Client: The site I want to cover on RimI, the ribosomal protein S18 acetylase from Bacteroidota, mixes acidic side chains with aromatic rings and exposed loop backbone. How does a minibinder make up for the water it strips from such a surface?

Target: MIIRPYTKADKSACLEAFSSNMPGFFAPEERKDFGEWLDQQEKRDLSDKNECYFVIVTDEKIIGCGGYYIRPDKTTAVMTWGLLHQQYHKQGWGKKLLQYRITAIRAVCPSCAIQLDTTQHSAPFFGKMGFAVTKVTPDFYGPGLDRYDMELKN

Starting binder: NRRPLTEKEEEYLEKIRGYVLEELEEIYEAGLITEVVYEEIREELNQGRTAAEVRSIFRKAKNNGKLPR

Predicted starting complex, target first:
């Protein structure tokens, strides 16, 4: 297993992993938004550690992806588009990717609070990792699919 | 290929529009965007025809730098 920076060659695999989670974890319109966001990541300066996107690879297969950016005031980091292909859920890969992103954030911003948004389905996972719920917005991602804003304090 | 929304779909659309407009208002009240940017995005959100479109308008505004990420 390795975690490495996203490159444009990874786009198809990342979109496949995204689609494997629909409709239960992602709203359909988000696939287009994710694809456009990946195009923007392809253009980023990889030496700029204030925003990074990663893929997680096992058995030469991309099984997930996720990243972060640091807000300009250097007090908050935000997790971006973290996901695993549905076949690899509940096998500890999510924890490994999350810990890798937290470590990368701490290397750039040791004192940042770390924020994310997720659904009621994944909120317990982040809770076990030390994130606290800060806001719940019912049905935000679709009927029955709530937005959970969560934060890990410094 | 636009069909008329059902009553439940319209109710859901207005719920999501309300959430997103409230977040936009908070950003504006915090002084994080100009009045011109605020009015432009608010108009786009009010013209959104589905909840999905409303969410996408707001996310794109953050991604393209009009709103703080």
């Amino acid at each position: 297993m390795i975690i490495r920076p996203y490159t444009k060659a990874d786009k198809s695999a990342c979109l496949e992993a995204f689609s494997s989670n629909m409709p239960g974890f992602f709203a359909p319109e988000e696939r287009k938004d994710f694809g456009e966001w990946l195009d923007q990541q392809e253009k980023r300066d990889l030496s700029d550690k204030n925003e990074c996107y990663f893929v997680i690879v096992t058995d030469e297969k991309i099984i997930g992806c996720g990243g972060y950016y640091i807000r300009p005031d250097k007090t908050t980091a935000v997790m971006t588009w973290g996901l695993l292909h549905q076949q690899y859920h509940k096998q500890g890969w999510g924890k490994k990717l999350l810990q890798y992103r937290i470590t990368a954030i701490r290397a750039v911003c040791p004192s940042c609070a770390i924020q994310l948004d997720t659904t009621q389905h994944s909120a317990p996972f982040f809770g076990k990792m030390g994130f606290a719920v800060t806001k719940v917005t019912p049905d935000f991602y679709g009927p029955g699919l709530d937005r959970y804003d969560m934060e890990l304090k410094n | 290929n636009r069909r008329p929304l059902t009553e439940k779909e319209e109710e859901y659309l207005e719920k999501i529009r309300g959430y997103v407009l409230e977040e936009l208002e908070e950003i504006y009240e915090a002084g994080l965007i100009t009045e011109v940017v605020y009015e432009e995005i608010r108009e786009e959100l009010n013209q959104g025809r589905t909840a999905a479109e409303v969410r996408s308008i707001f996310r794109k505004a953050k991604n393209n730098g009009k709103l703080p990420r």

Consultant: In principle, by pairing charges, replacing hydrogen bonds and covering rings. Every structure and binding outcome here is computed, not measured.

The binder's first helix starts with Tyr12, Lys15, Ile16, Tyr19 and Val20 along the target's stretch from Thr137 to Pro143. Its third helix faces the target's Glu29, Glu30 and Asp33, and its tail reaches the target's Glu51. Each variant is compared with the template, the best design so far.

Client: With Arg2Lys, does the binder become less sticky toward the target?

Consultant: No, it is predicted to become stickier, so Lys2 enters the template. Neither residue makes lasting contact with the target from this loop, and both are positive. The contacts don't explain the gain.

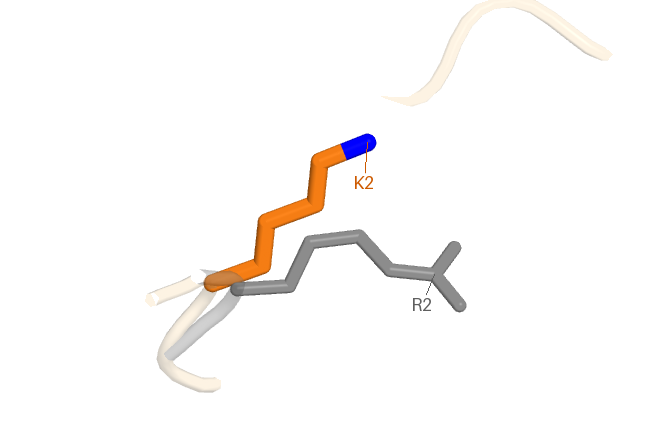
Arg2Lys, with no target residue near enough to draw; close-ups show old side chains in gray, new ones in orange and target residues in blue. In every panel, a dashed line is a polar contact in that particular model; some don't hold up in repeat predictions, and the text doesn't count them.

Client: Tell me whether Lys8Glu with Asn64His affects binding.

Consultant: It doesn't appear to in the predictions, and the template stays. Position 8 in the first helix is clear of the target with either charge. In the third helix, His64 only grazes the target's Gln40, as Asn64 does.

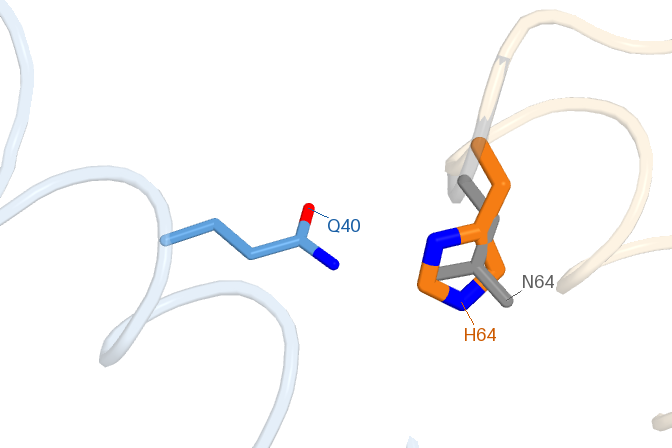
Asn64His beside the target's Gln40.

Client: Give a verdict on Tyr19His with Arg55Gln: tighter, looser or the same?

Consultant: Predicted to be much looser, with no reliable placement on the target. In the template, Tyr19 lies against the target's Thr137 and Phe140 and hydrogen-bonds to the Pro138 backbone. Arg55 forms a salt bridge with the target's Glu29, rests against Phe140 and Tyr141, and bonds to the Phe140 backbone. Histidine is shorter than tyrosine and glutamine lacks arginine's charge, so either could be responsible.

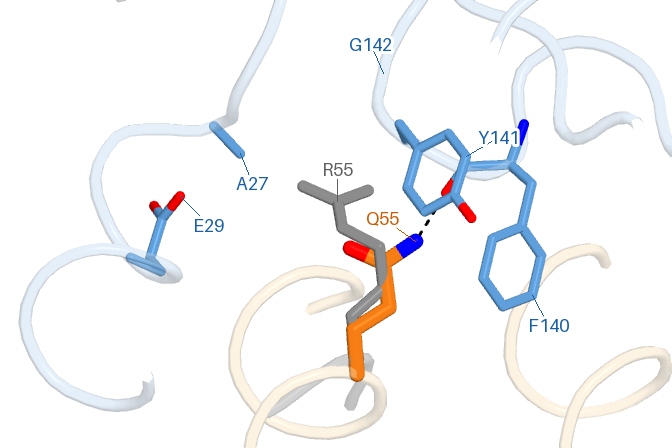
Arg55Gln with the target's Glu29, Phe140 and Tyr141.

Client: Does Asn63Ala make the binder less sticky?

Consultant: Yes, much less sticky by prediction. Asn63, in the third helix, rests against the target's Trp37. Alanine gives that up, and its backbone bonds to the target's Gln40. The binder's Arg69 moves against Trp37, while its Tyr19 loses the bond to the target's Pro138. I infer that Asn63 helps seat the whole binder, since trimming it alters distant contacts.

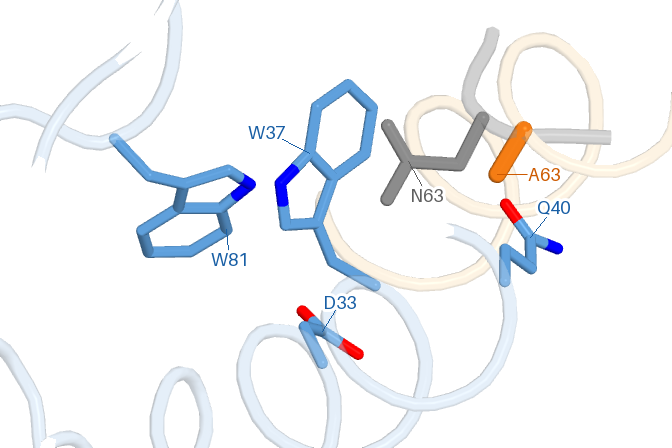
Asn63Ala with the target's Asp33, Trp37, Gln40 and Trp81.

Client: Does Tyr19Val with Lys60His affect binding?

Consultant: It seems to: predicted binding weakens greatly. Val19 still touches the target's Thr137 and Phe140 but has no hydroxyl for the Pro138 backbone, which bonds to the binder's Lys15 instead. Lys60 sits near a like charge, the target's Lys32, but also forms a salt bridge with Glu36. His60 removes that repulsion and keeps just a hydrogen bond to Glu36. Either lost polar interaction may outweigh the relief.

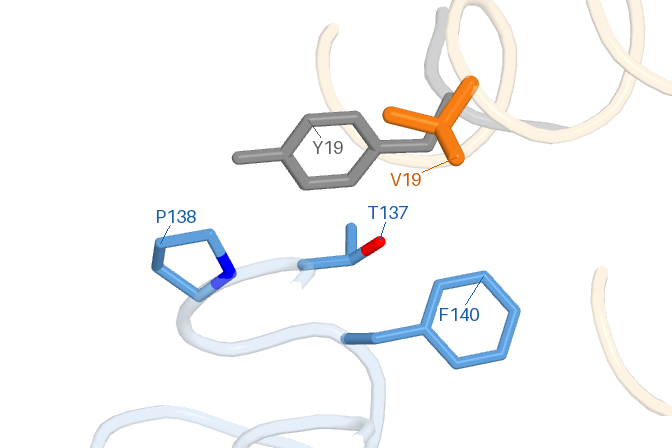
Tyr19Val with the target's Thr137, Pro138 and Phe140.

Client: What is your verdict on Ile16Arg with Arg55Glu?

Consultant: Far looser in the predictions, which settle on no dependable arrangement. Ile16 offers the target's Phe140 a nonpolar surface, and arginine brings a charge there. Glu55 would put an acid where Arg55 pairs with the target's Glu29. Both look unfavorable, though their effects can't be separated.

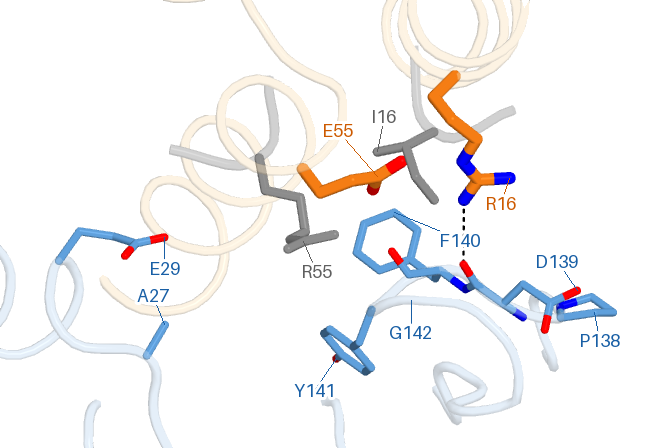
Arg55Glu and Ile16Arg near the target's Glu29, Asp139, Phe140 and Tyr141.

Client: Is a variant with Glu23Asp, Ala52Ser, Ser56Asp and Arg59Tyr less sticky?

Consultant: Yes, it is expected to be far less sticky, and how it would sit is unclear. In the template, Glu23 pairs with the target's Arg147, Ala52 touches Glu29, and Ser56 hydrogen-bonds to Asp33. Arg59 pairs with the target's Glu30 and lies against Asp33 and Trp81. Adding an acid and removing a positive charge beside this acidic helix plausibly hurts, but the shorter Asp23 or more polar Ser52 may contribute.

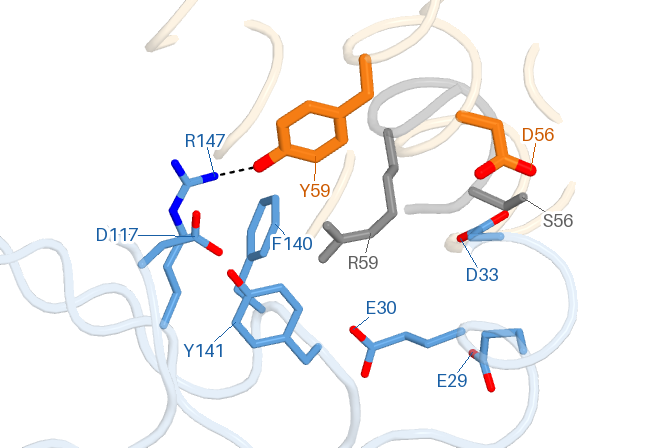
Arg59Tyr and Ser56Asp near the target's Glu29, Glu30 and Asp33.

Client: Tell me whether Ser56Phe, Arg59Lys, Lys60Tyr and Arg69Trp together affect binding.

Consultant: They seem to: modelled binding weakens sharply, and the binder shifts. Phe56 spreads over the target's Glu29, Glu30 and Asp33 without serine's hydrogen bond. Lys59 keeps the target's Glu30 and Trp81 but lets go of Asp33, and Tyr60 trades the Glu36 salt bridge for a hydrogen bond to Gln40.

In the tail, Arg69 pairs with the target's Glu51, lies against its Tyr69 and bonds through the backbone to Arg71. Trp69 touches Arg71 and makes a backbone bond to Tyr69, but cannot form the salt bridge. The binder's Tyr12 also leaves the target's Pro143. Rings seem poor substitutes for these polar pairings, at least together.

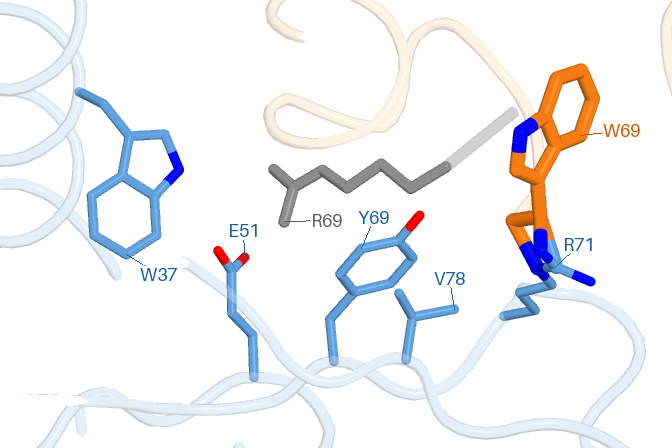
Arg69Trp with the target's Trp37, Glu51, Tyr69 and Arg71.

Client: Tighter, looser or the same for the binder mutations Glu29Arg and Leu32Glu?

Consultant: Predicted tighter, and both join Lys2 in the template. These positions, in the first helix and the following loop, stay off the target before and after. The mutations might suit the binder's own fold, but the contacts offer no explanation.

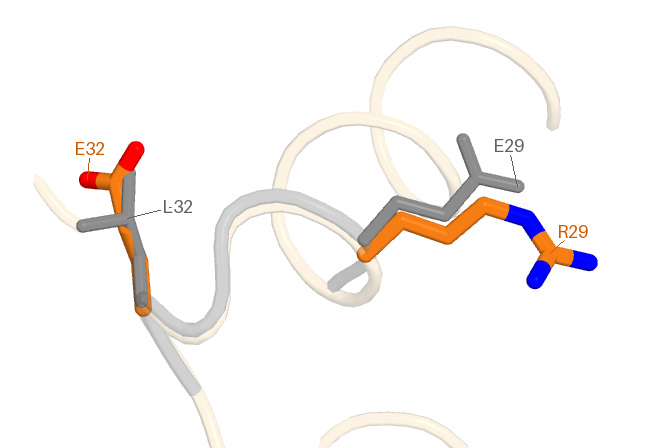
The binder's Glu29Arg and Leu32Glu, with no target residue near enough to draw.

Client: With Glu7Pro, does the binder become less sticky?

Consultant: Yes, less sticky according to the predictions. Neither residue engages the target, and the binder's Arg59 even gains a salt bridge with the target's Asp33, so contacts don't account for it. Proline restricts the backbone and might alter the start of the first helix.

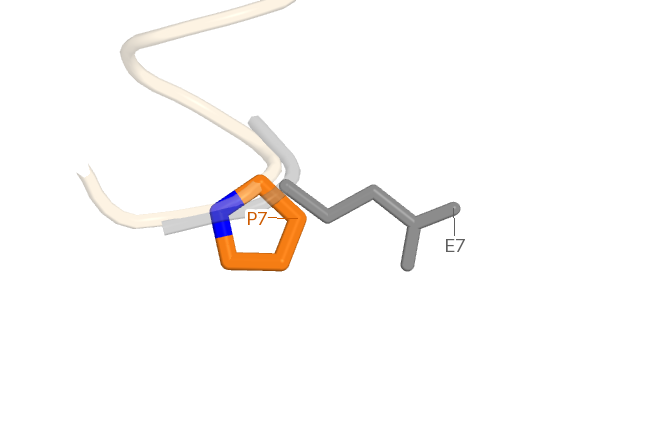
Glu7Pro, with no target residue in drawing range.

Client: Does Glu25Arg with Lys66Leu affect binding?

Consultant: It doesn't appear to: computed binding is about level, so neither is carried forward from this variant. Position 25 in the first helix and position 66 in the tail hold no lasting contact with the target in either form, which fits their tolerating changes of charge.

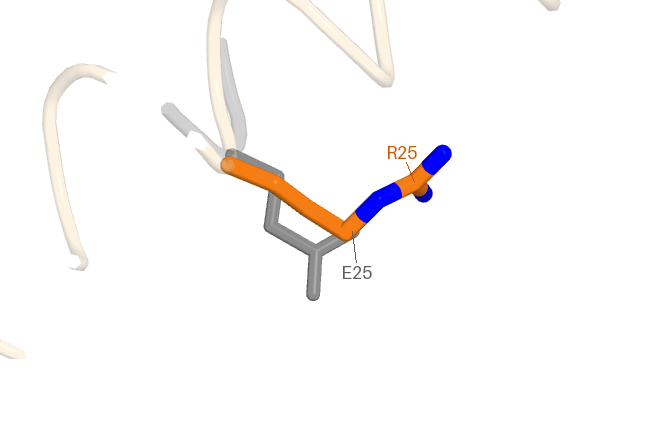
Glu25Arg, with no target residue close enough to show.

Client: Give a verdict on Lys15Gly, Val20Ala, Ala52Ser and Arg69Gln.

Consultant: Predicted much looser, without a trustworthy bound structure. Gly15 and Gln69 cannot make the template's salt bridges to the target's Asp139 and Glu51. Ala20 offers Phe140 less surface than valine does, and Ser52 adds a hydroxyl beside the target's Glu29. Glycine also tends to destabilize helices, so there are several possible causes.

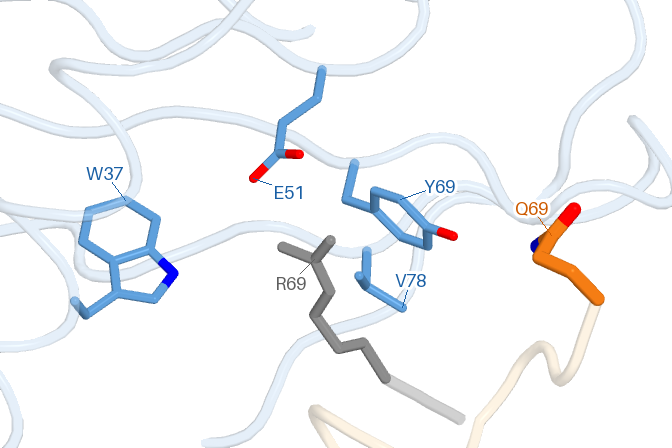
Arg69Gln, overlaid on the template's pose, with the target's Trp37, Glu51, Tyr69 and Val78.

Client: Do Ile16Leu, Arg59Met, Lys60Arg and Asn63Leu make it less sticky?

Consultant: Yes, far less sticky in the predictions, although most contacts survive. Leu16 still meets the target's Phe140, Leu63 meets Trp37, and Arg60 keeps the salt bridge that Lys60 makes with Asp33 in this template. The binder's Tyr12 even gains a bond to the Phe140 backbone. Met59 keeps the target's Trp81 but loses Asp33. Removing that positive charge near the acids is a plausible cause, though altered shapes elsewhere may matter too.

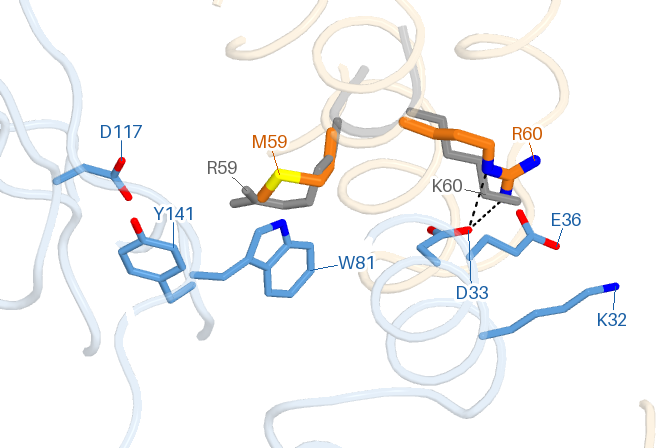
Lys60Arg and Arg59Met near the target's Lys32, Asp33, Glu36 and Trp81.

Client: Tell me whether Tyr12Trp, Ser56Trp, Asn63Ile and Arg69His affect binding.

Consultant: They seem to: predicted binding weakens greatly, and no convincing complex emerges. Tyr12 lies along the target's Asp139, Gly142 and Pro143, bonding to the backbone of Asp139 and Gly142. Tryptophan is bulkier and lacks the hydroxyl. The other mutations replace the partners of the target's Asp33, Trp37 and Glu51, so none can be singled out.

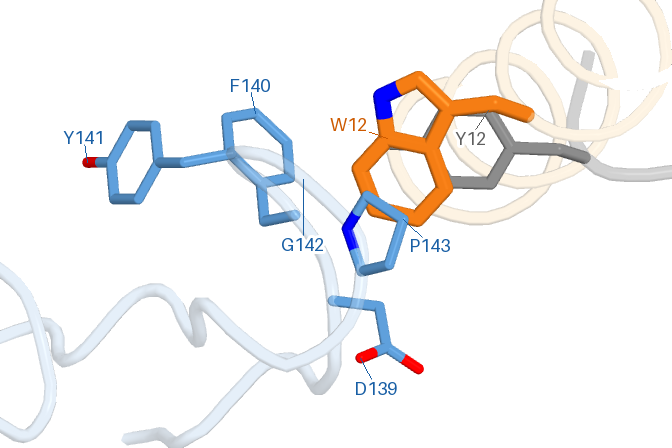
Tyr12Trp beside the target's loop from Asp139 to Pro143.

Client: And the verdict on Glu26Asp, Arg55Ser, Arg59Lys and Asn64Lys?

Consultant: Far looser by prediction, with the binder's placement uncertain. In the template, Glu26 only brushes the target's Lys135, and Asn64 hydrogen-bonds to Gln40. I suspect the arginines more. Serine cannot span the target's Glu29, Phe140 and Tyr141 as Arg55 does, and lysine lacks the flat end group that Arg59 can offer Asp33 and Trp81.

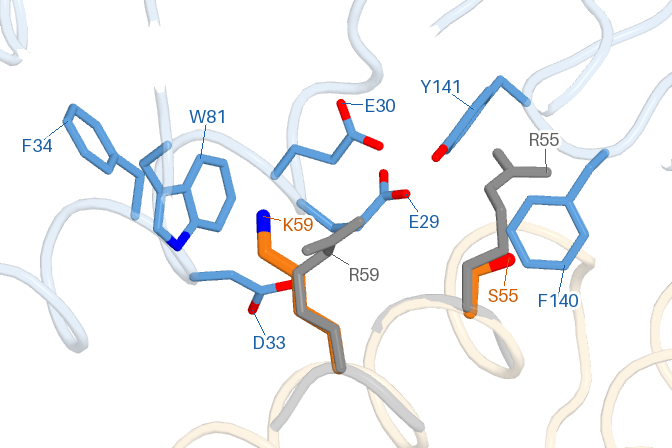
Arg55Ser and Arg59Lys, overlaid on the template's pose, near the target's Glu29, Asp33, Trp81, Phe140 and Tyr141.

Client: With Val20Ile, Ile41Val, Glu53Asp and Lys66Leu, is the binder less sticky?

Consultant: No, it is predicted to be stickier, and all four enter the template. Only position 20 touches the target, where isoleucine keeps valine's branched shape and may cover Phe140 more fully. The others lie off the interface, in the second helix, third helix and tail. The binder's Arg59 gains contact with the target's Glu30 and a salt bridge with Asp33, which the binder's Lys60 gives up. No single mutation can take the credit.

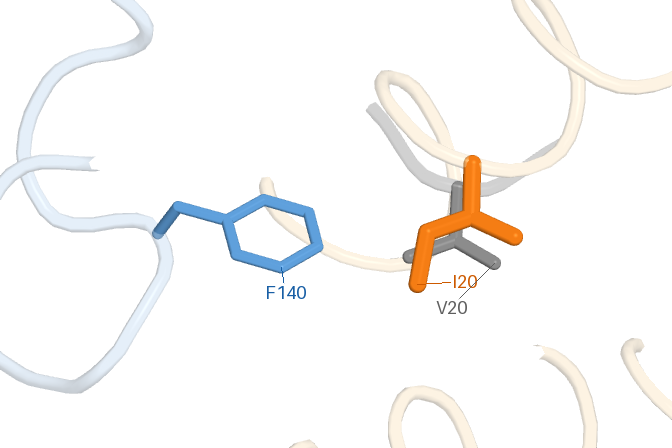
Val20Ile beside the target's Phe140.

Client: Does Ala52Ile affect binding?

Consultant: It seems to: predicted binding weakens greatly. Ala52 sits against the target's Glu29, whereas the larger isoleucine holds no stable contact. Along the same helix, Arg55 stops resting against the target's Glu29, Ser56 loses its bond to Asp33, and Arg59 loses its close fit with Glu30. The binder's Arg69 gains a backbone bond to the target's Tyr69, evidently too little to compensate. The added bulk probably pushes the helix out of place.

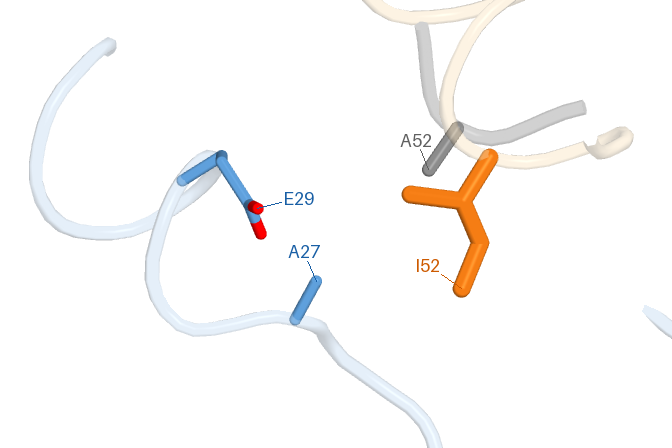
Ala52Ile with the target's Ala27 and Glu29.

Client: Which design comes out best overall?

Consultant: The template carrying Arg2Lys, Val20Ile, Glu29Arg, Leu32Glu, Ile41Val, Glu53Asp and Lys66Leu. It is predicted to bind far better than the starting binder, with a confidently modelled interface.

Final binder: NKRPLTEKEEEYLEKIRGYILEELEEIYRAGEITEVVYEEVREELNQGRTAADVRSIFRKAKNNGLLPR

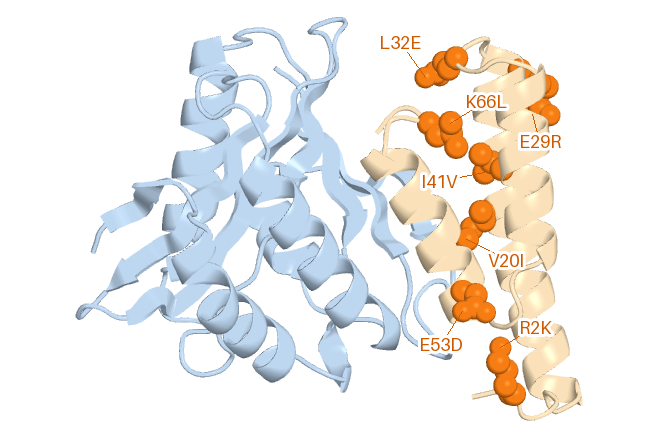
The final complex, with the target in pale blue, the binder in pale orange and side chains that differ from the start as orange spheres.

Client: So what does this target want from a binder?

Consultant: The predictions favor nonpolar side chains at binder positions 16 and 20 against the target's Phe140, flanked by tyrosines at 12 and 19 that bond to the loop backbone. They favor arginines at 55 and 59, each serving both acids and rings, with a small Ala52 and a small, polar Ser56 facing the acidic helix. Around these, the binder's Lys15, Glu23, Lys60 and Arg69 pair with the target's Asp139, Arg147, Glu36 and Glu51, respectively.

The clearest warnings, from single mutations, are against isoleucine at 52, trimming Asn63 to alanine and, less severely, proline at 7. Combined mutations also argue against adding acids or rings opposite the acidic helix, or removing the tyrosine hydroxyls and arginine charges. The predicted gains come with this interface chemistry preserved and most changes made away from the target.